Mutating a nanobody against a PRD domain-containing protein

An arginine projects from a helix of the target, a PRD domain-containing protein from Bacillota, offering both a charged tip for salt bridges and a long stem for nonpolar contact.

Target sequence: MTHWAYNYQKRRSCYRLSLNYALGEKSDSKDGMKYAKMIGSIVNLVRYTLNMKMDQENIHYSRFITHVKFFVERFYADKLLSDQEKMLFEQIAHLYPQAMDVAFKIKDYIKQVHSIVIPNDELTYLAVHIHRLISYQQLK

Starting nanobody: EVQLVESGGGVVQPGGSLRLSCVASRISIEDHMMAWYRQTPGNQRDWLATILFEDDTVYADSVKGRFTVSRDNAKNTVYLQMNSLRPEDTALYYCRDYPYGYWGQGTLVTVSS

All structures here are models, and every effect on binding is predicted from them rather than measured. Numbering is sequential along each chain, with no antibody scheme. Mutated residues belong to the nanobody, and the partners they touch to the target. Each mutant is built on the reference, the best design so far, and its mutations are kept only where stated.

1. We begin with Arg96Lys, Tyr98Ile and Tyr100Phe in CDR3. Arg96 has no stable partner, Tyr98 rests on target Leu88, and Tyr100 grazes Phe70. Next to the reference, this mutant is predicted to bind far worse. Lys96 gains a salt bridge to Glu85, but Ile98 only brushes Leu81 and Leu88, and Phe100 loses touch. Lost packing may outweigh the new charge pair.

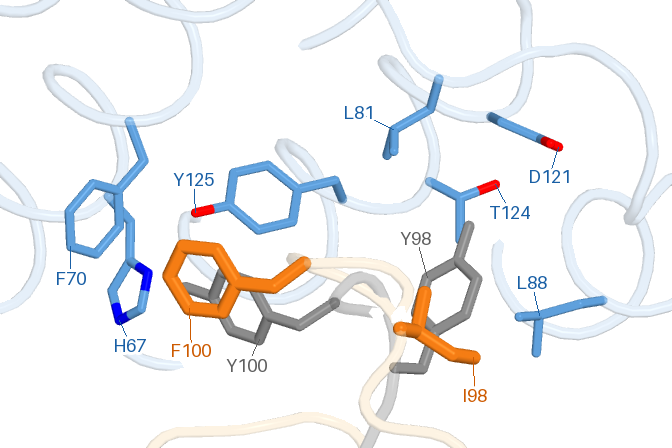
Tyr98Ile and Tyr100Phe near target Phe70, Leu81 and Leu88, with old side chains gray, new ones orange and target residues blue. Each close-up shows one of several predicted models, with close polar atoms joined by dashes; the description keeps to bonds found in a majority of the models.

2. Leu52Gln and Phe53Thr in CDR2 accompany Tyr98Leu. Leu52 sits against target Ile92, Tyr96 and Val128, Phe53 against Val128, His129 and Arg132, and Tyr98 against Leu88. With the reference as baseline, predicted affinity drops sharply. No reliable binding mode emerges, perhaps because polar side chains suit this largely hydrophobic patch poorly.

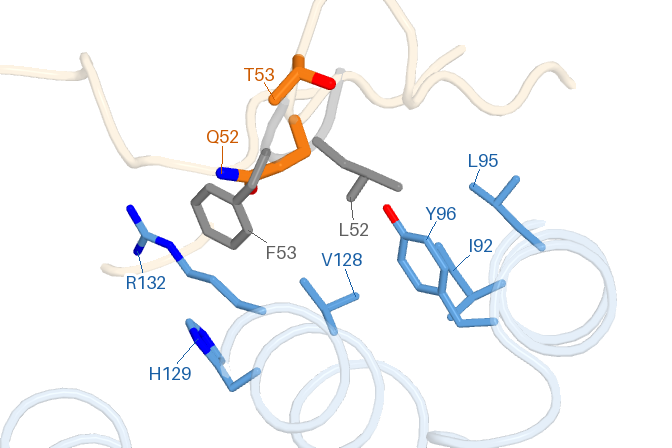
Leu52Gln and Phe53Thr laid onto the reference pose, near target Ile92, Tyr96 and Val128.

3. Asp31Tyr replaces the CDR1 residue salt-bridged to target Arg132, while Phe53Glu and Tyr98Val replace the rings on Val128 and Leu88. The predicted call is greatly reduced binding. The model cannot place the nanobody confidently, so the cause stays open.

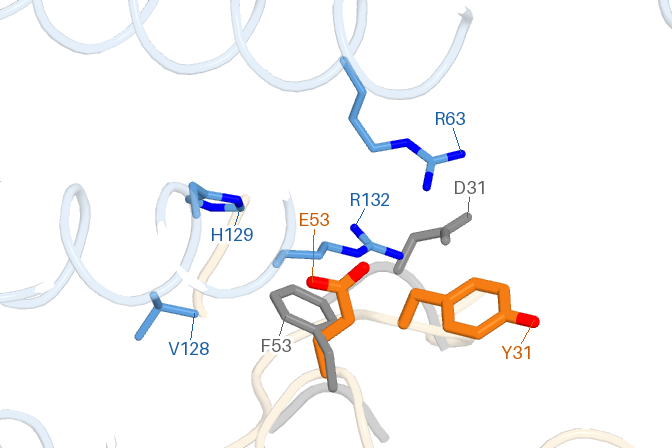
Phe53Glu and Asp31Tyr laid onto the reference pose, near target Arg63 and Arg132.

4. Asp31Lys, Leu52Phe and Phe53Leu alter the residues around target Arg132 and Val128. Scoring suggests much poorer binding, and the pose is uncertain. Lysine may repel the arginine, and phenylalanine may crowd the space leucine fills.

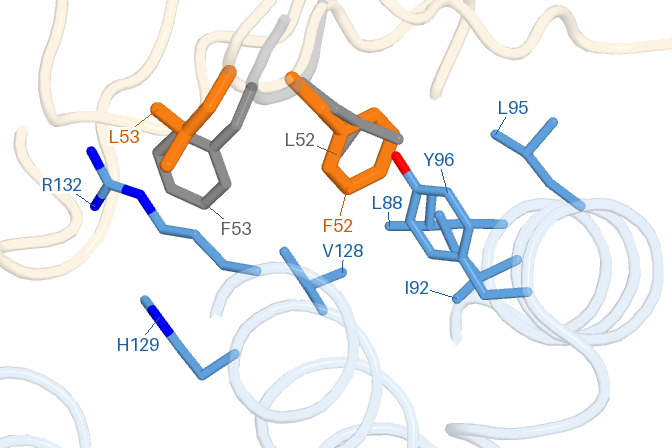
Phe53Leu and Leu52Phe laid onto the reference pose, near target Ile92, Val128 and Arg132.

5. Next come Met33Phe, Thr50Val and Phe53Gln. Met33 and Phe53 share target Val128, while Thr50 skims Leu88. This mutant is expected to bind far more weakly than the reference. No convincing complex forms; possibly a rigid ring cannot fit where flexible methionine does.

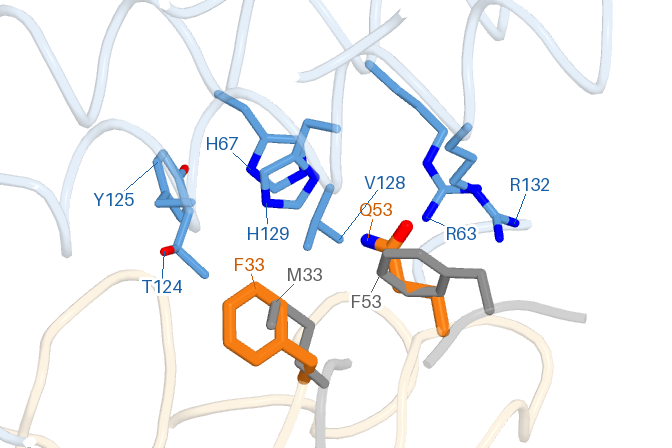
Phe53Gln and Met33Phe near target Tyr125, Val128 and His129.

6. Asp31Phe, Phe53Tyr and Tyr98Ser change two partners of target Arg132 and one of Leu88. Computed affinity falls far below baseline. Tyr53 keeps the old ring's contacts, Phe31 leans on Arg63, and the nanobody's Glu54 takes over the bridge to Arg132. Ser98 has no lasting contact, so uncovering Leu88 may contribute.

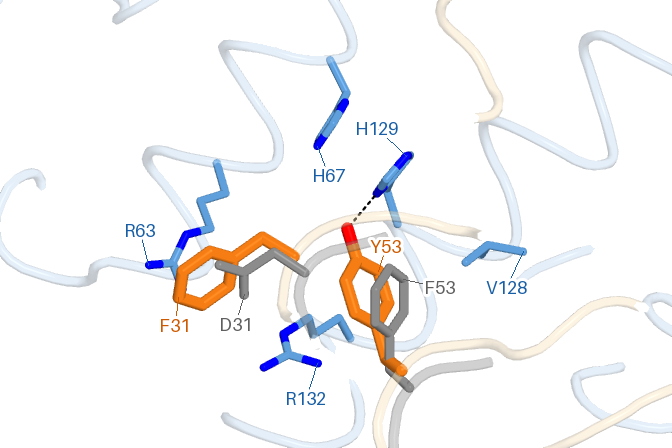
Phe53Tyr and Asp31Phe near target Arg63, Val128 and Arg132.

7. Leu52Met, Tyr59Ser and Arg96Asn involve the leucine on the target's Ile92 patch, a backbone hydrogen bond to Gln91, and an unengaged arginine. The prediction is essentially unchanged binding, and the reference stays. Met52 reaches the same partners, Ser59 keeps the bond, and Asn96 remains free. Methionine plausibly mimics leucine, and a backbone bond need not depend on its side chain.

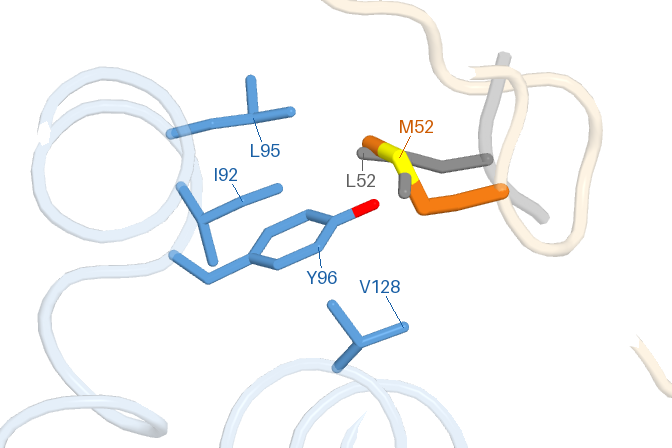
Leu52Met near target Ile92, Tyr96 and Val128.

8. Leu52Lys, Val58Ser and Tyr59Val all lie in CDR2, where Leu52 and Val58 share target Ile92, and Val58 and Tyr59 meet Gln91. Scoring points to far poorer binding, without a dependable pose. Burying lysine's charge among hydrophobic residues is a likely cost.

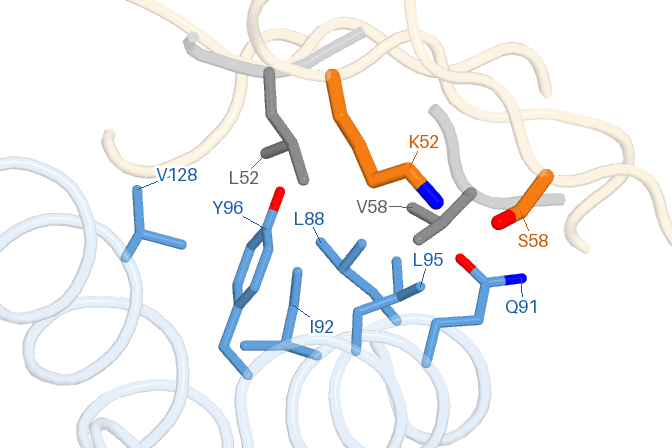
Leu52Lys and Val58Ser near target Gln91, Ile92 and Tyr96.

9. Glu30Asp, Asp31Glu and Met33Asn rework CDR1. Glu30 brushes target Arg132, Asp31 pairs with it, and Met33 covers Val128. Beside the reference, the mutant is modelled as binding far worse. The nanobody shifts, positions 30 and 31 disengage, and Asn33 hydrogen-bonds to His129. That bond apparently cannot make up for the lost packing and salt bridge.

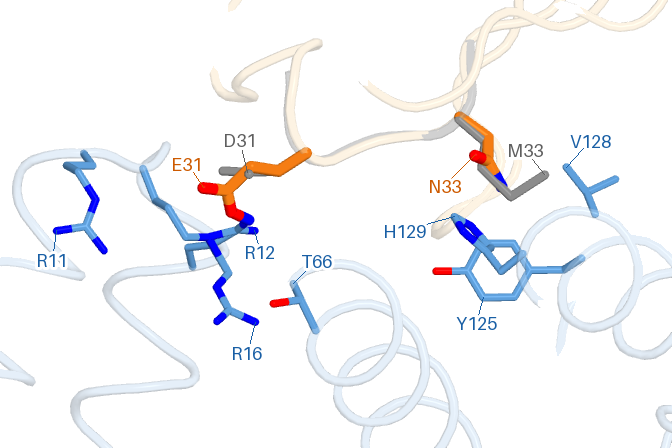
Asp31Glu and Met33Asn near target Val128 and His129, with the old binder laid onto the new pose.

10. Consider Asp56Asn, Val58Tyr and Arg96Glu. Asp56 lies against target Tyr96 and hydrogen-bonds to it, Val58 touches Gln91 and Ile92, and the nanobody's Arg96 is free. Together the mutations steeply lower predicted affinity. Placement is unreliable; bulk at 58, or an acid near target Asp83 and Glu85, could be responsible.

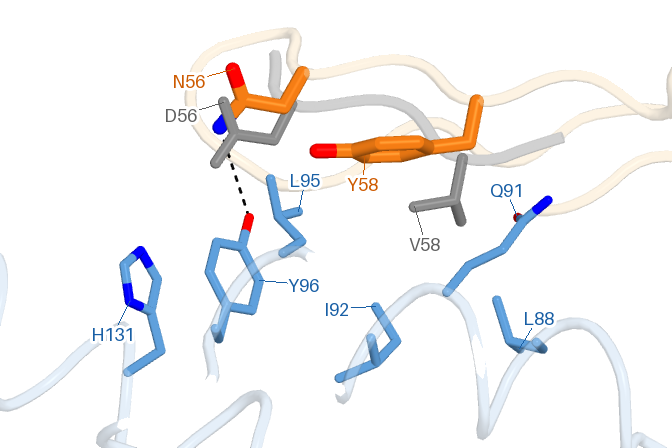
Val58Tyr and Asp56Asn near target Gln91, Ile92 and Tyr96.

11. Thr50Trp, Asp56Ile and Pro99Phe affect a light touch on target Leu88, the bond to Tyr96, and proline's contact with Leu81 and Tyr125. The computed verdict is much weaker binding. The model finds no settled arrangement, perhaps because two large rings overfill the interface.

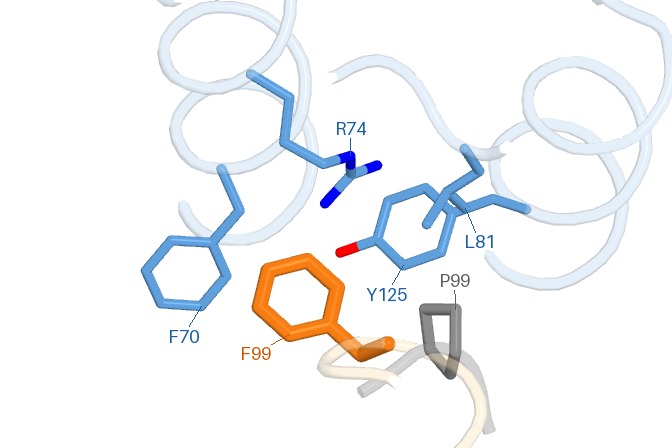
Pro99Phe near target Phe70, Leu81 and Tyr125.

12. His32Ala and Thr57Gly change residues without stable partners, while Val58Phe changes the one on target Gln91 and Ile92. Scoring suggests poorer binding. Phe58 additionally reaches Leu88 and Leu95, but the nanobody's Leu52 loses Ile92. A bigger side chain may gain contacts at its neighbour's expense.

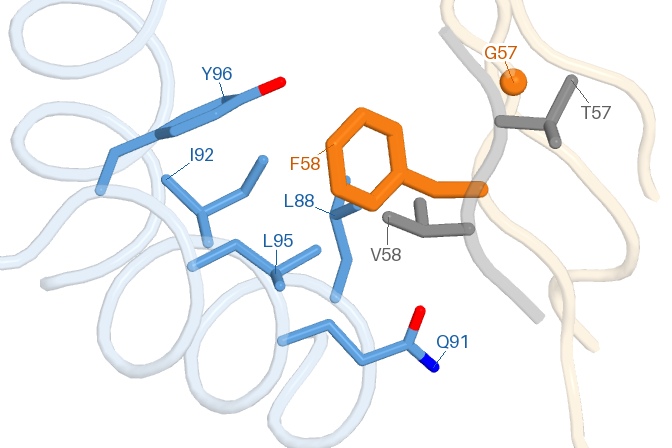
Val58Phe and Thr57Gly near target Leu88, Ile92 and Leu95.

13. Leu52Tyr, Phe53Leu and Tyr100Asn replace the pair on target Val128 and the ring skimming Phe70. Compared with the reference, predicted binding is far worse. The pose is unresolved, as with Leu52Phe, suggesting that position 52 accommodates rings poorly, although both mutants also carry Phe53Leu.

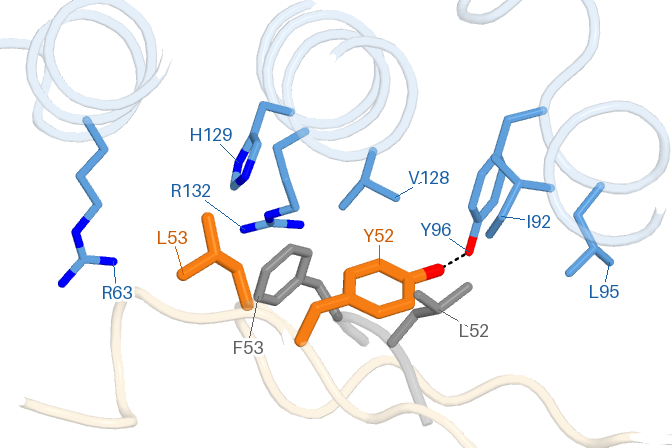
Leu52Tyr and Phe53Leu near target Ile92, Tyr96 and Val128.

14. Thr50Leu, Asp56Met and Arg96Asn change the threonine beside target Leu88, the aspartate bonded to Tyr96, and the free arginine. Modelled affinity lands far under baseline. Leu50 settles on Leu88, Met56 turns to His131, and Asn96 stays unengaged. The nanobody's Leu52 again loses Ile92, which hints at crowding within CDR2.

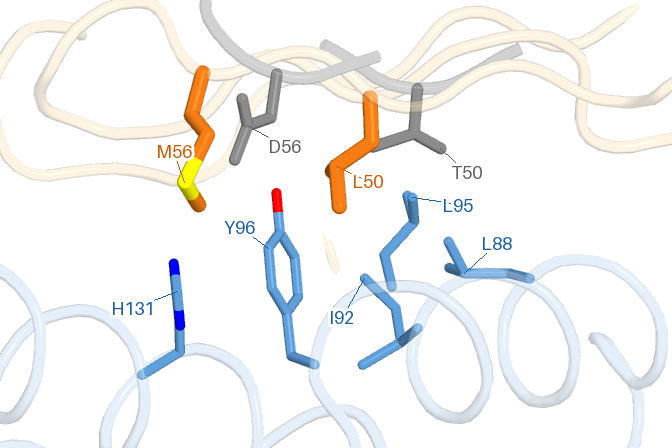
Asp56Met and Thr50Leu near target Leu88, Tyr96 and His131.

15. Phe53Ile, Tyr98Thr and Pro99Asp alter contacts with the target's Val128 patch, Leu88, and Leu81 and Tyr125, respectively. The predicted call is reduced binding. The nanobody repositions, with Ile53 keeping only Arg132, Thr98 meeting Tyr125, and Asp99 salt-bridging Arg132. That new attraction may draw it away from better packing.

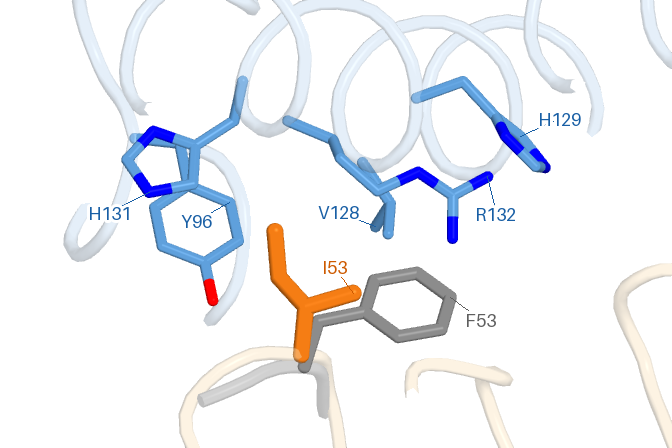
Phe53Ile near target Val128, His129 and Arg132.

16. Asp56Val, Arg96Asn and Tyr100Lys replace the partner of target Tyr96, the free arginine, and the ring grazing Phe70. Scoring suggests better binding, and this mutant becomes the reference. Val56 lightly touches Leu95 and Tyr96, Lys100 brushes Phe70, and Asn96 has no partner. These sparse contacts do not explain the gain.

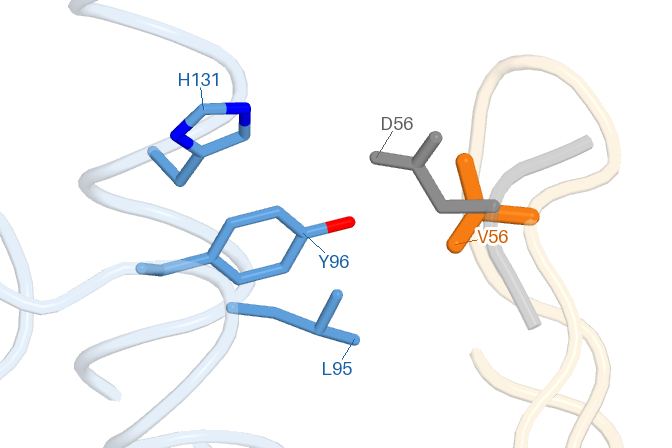
Asp56Val near target Leu95, Tyr96 and His131.

17. Asp31Asn, Phe53Pro and Pro99Ser span all three loops. In the current reference, Asp31 bridges target Arg63 and Arg132, Phe53 covers Val128, His129 and Arg132, and Pro99 meets Leu81 and Tyr125. The mutant is predicted to bind better and becomes the reference. Asn31 rests on Arg63 and hydrogen-bonds to Arg132, with a backbone bond to His67. Pro53 retains Val128 and Arg132, and the nanobody's Glu54 pairs with that arginine. Ser99 touches Phe70 and hydrogen-bonds to Tyr125, while it and the nanobody's Tyr98 form backbone bonds with Arg74. This polar network plausibly accounts for the gain.

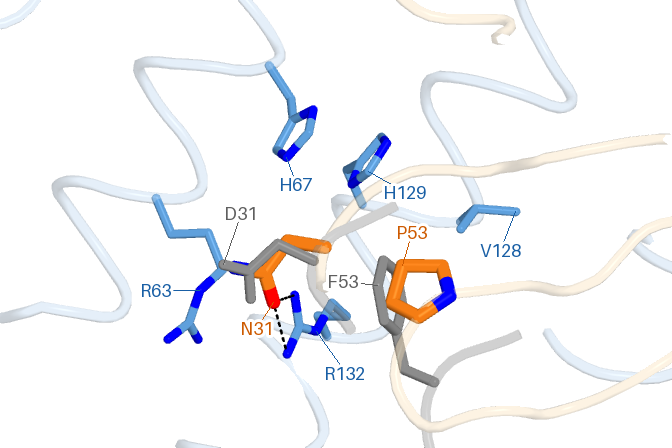
Asp31Asn and Phe53Pro near target Arg63, His67, Val128 and Arg132.

18. Glu54Gly removes the acid paired with target Arg132, while Asn96Arg and Gly101Asp change unengaged CDR3 residues. Against the reference, predicted affinity rises, and all three are kept. Gly54 scarcely reaches Arg132, and the nanobody's Asn31 loses its bond there. However, the restored Arg96 salt-bridges Asp83 and Asp101 lies against Leu81, which may more than compensate.

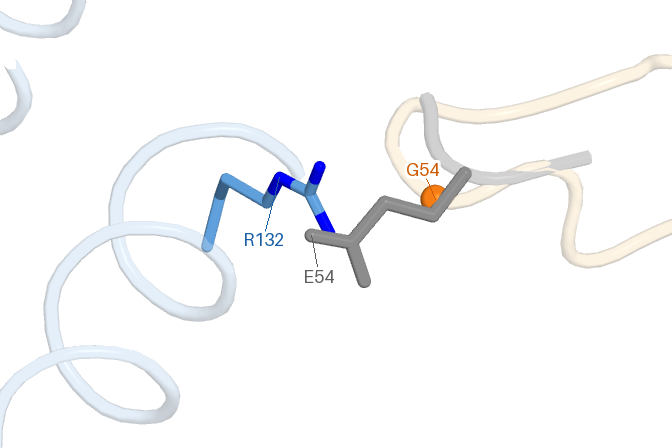
Glu54Gly near target Arg132.

This last mutant is the best overall and is predicted to bind far better than the start, with a confidently modelled interface. It carries Asp31Asn, Phe53Pro, Glu54Gly, Asp56Val, Pro99Ser, Tyr100Lys and Gly101Asp, with position 96 back to arginine.

Final nanobody: EVQLVESGGGVVQPGGSLRLSCVASRISIENHMMAWYRQTPGNQRDWLATILPGDVTVYADSVKGRFTVSRDNAKNTVYLQMNSLRPEDTALYYCRDYSKDYWGQGTLVTVSS

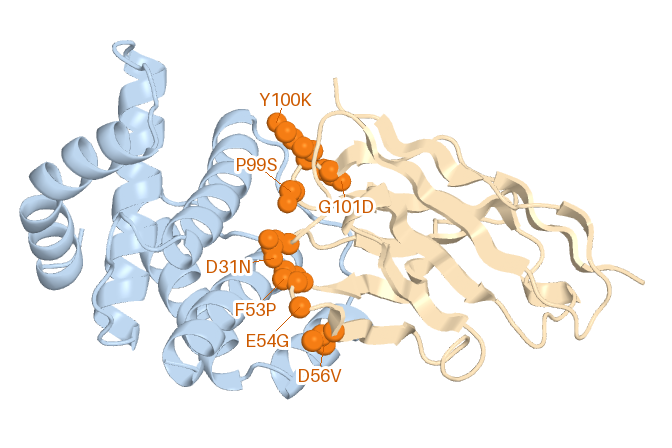
The final complex, with the target pale blue, the binder pale orange and side chains that differ from the start as orange spheres.

Because mutations always come in groups here, the preferences of single positions are inferences. The predictions favor a moderately sized hydrophobic centre: nanobody Met33 on target Tyr125 and Val128, leucine or methionine at 52 on Ile92, Tyr96 and Val128, and Val58 beside Gln91. The nanobody's Trp47 and Tyr98 cover target Leu88, and every mutant replacing Tyr98 fares worse. Position 53 need not be aromatic, since proline serves alongside Asn31 and Ser99.

Around that centre, the predictions favor compact hydrogen-bonding residues at nanobody positions 31 and 99, and positive side chains at 96 and 100, which in the final model pair with target Asp83 and Glu73. They disfavor polar or aromatic residues at 52, extra bulk at 50 and 58, and new contacts that come at the expense of the central packing.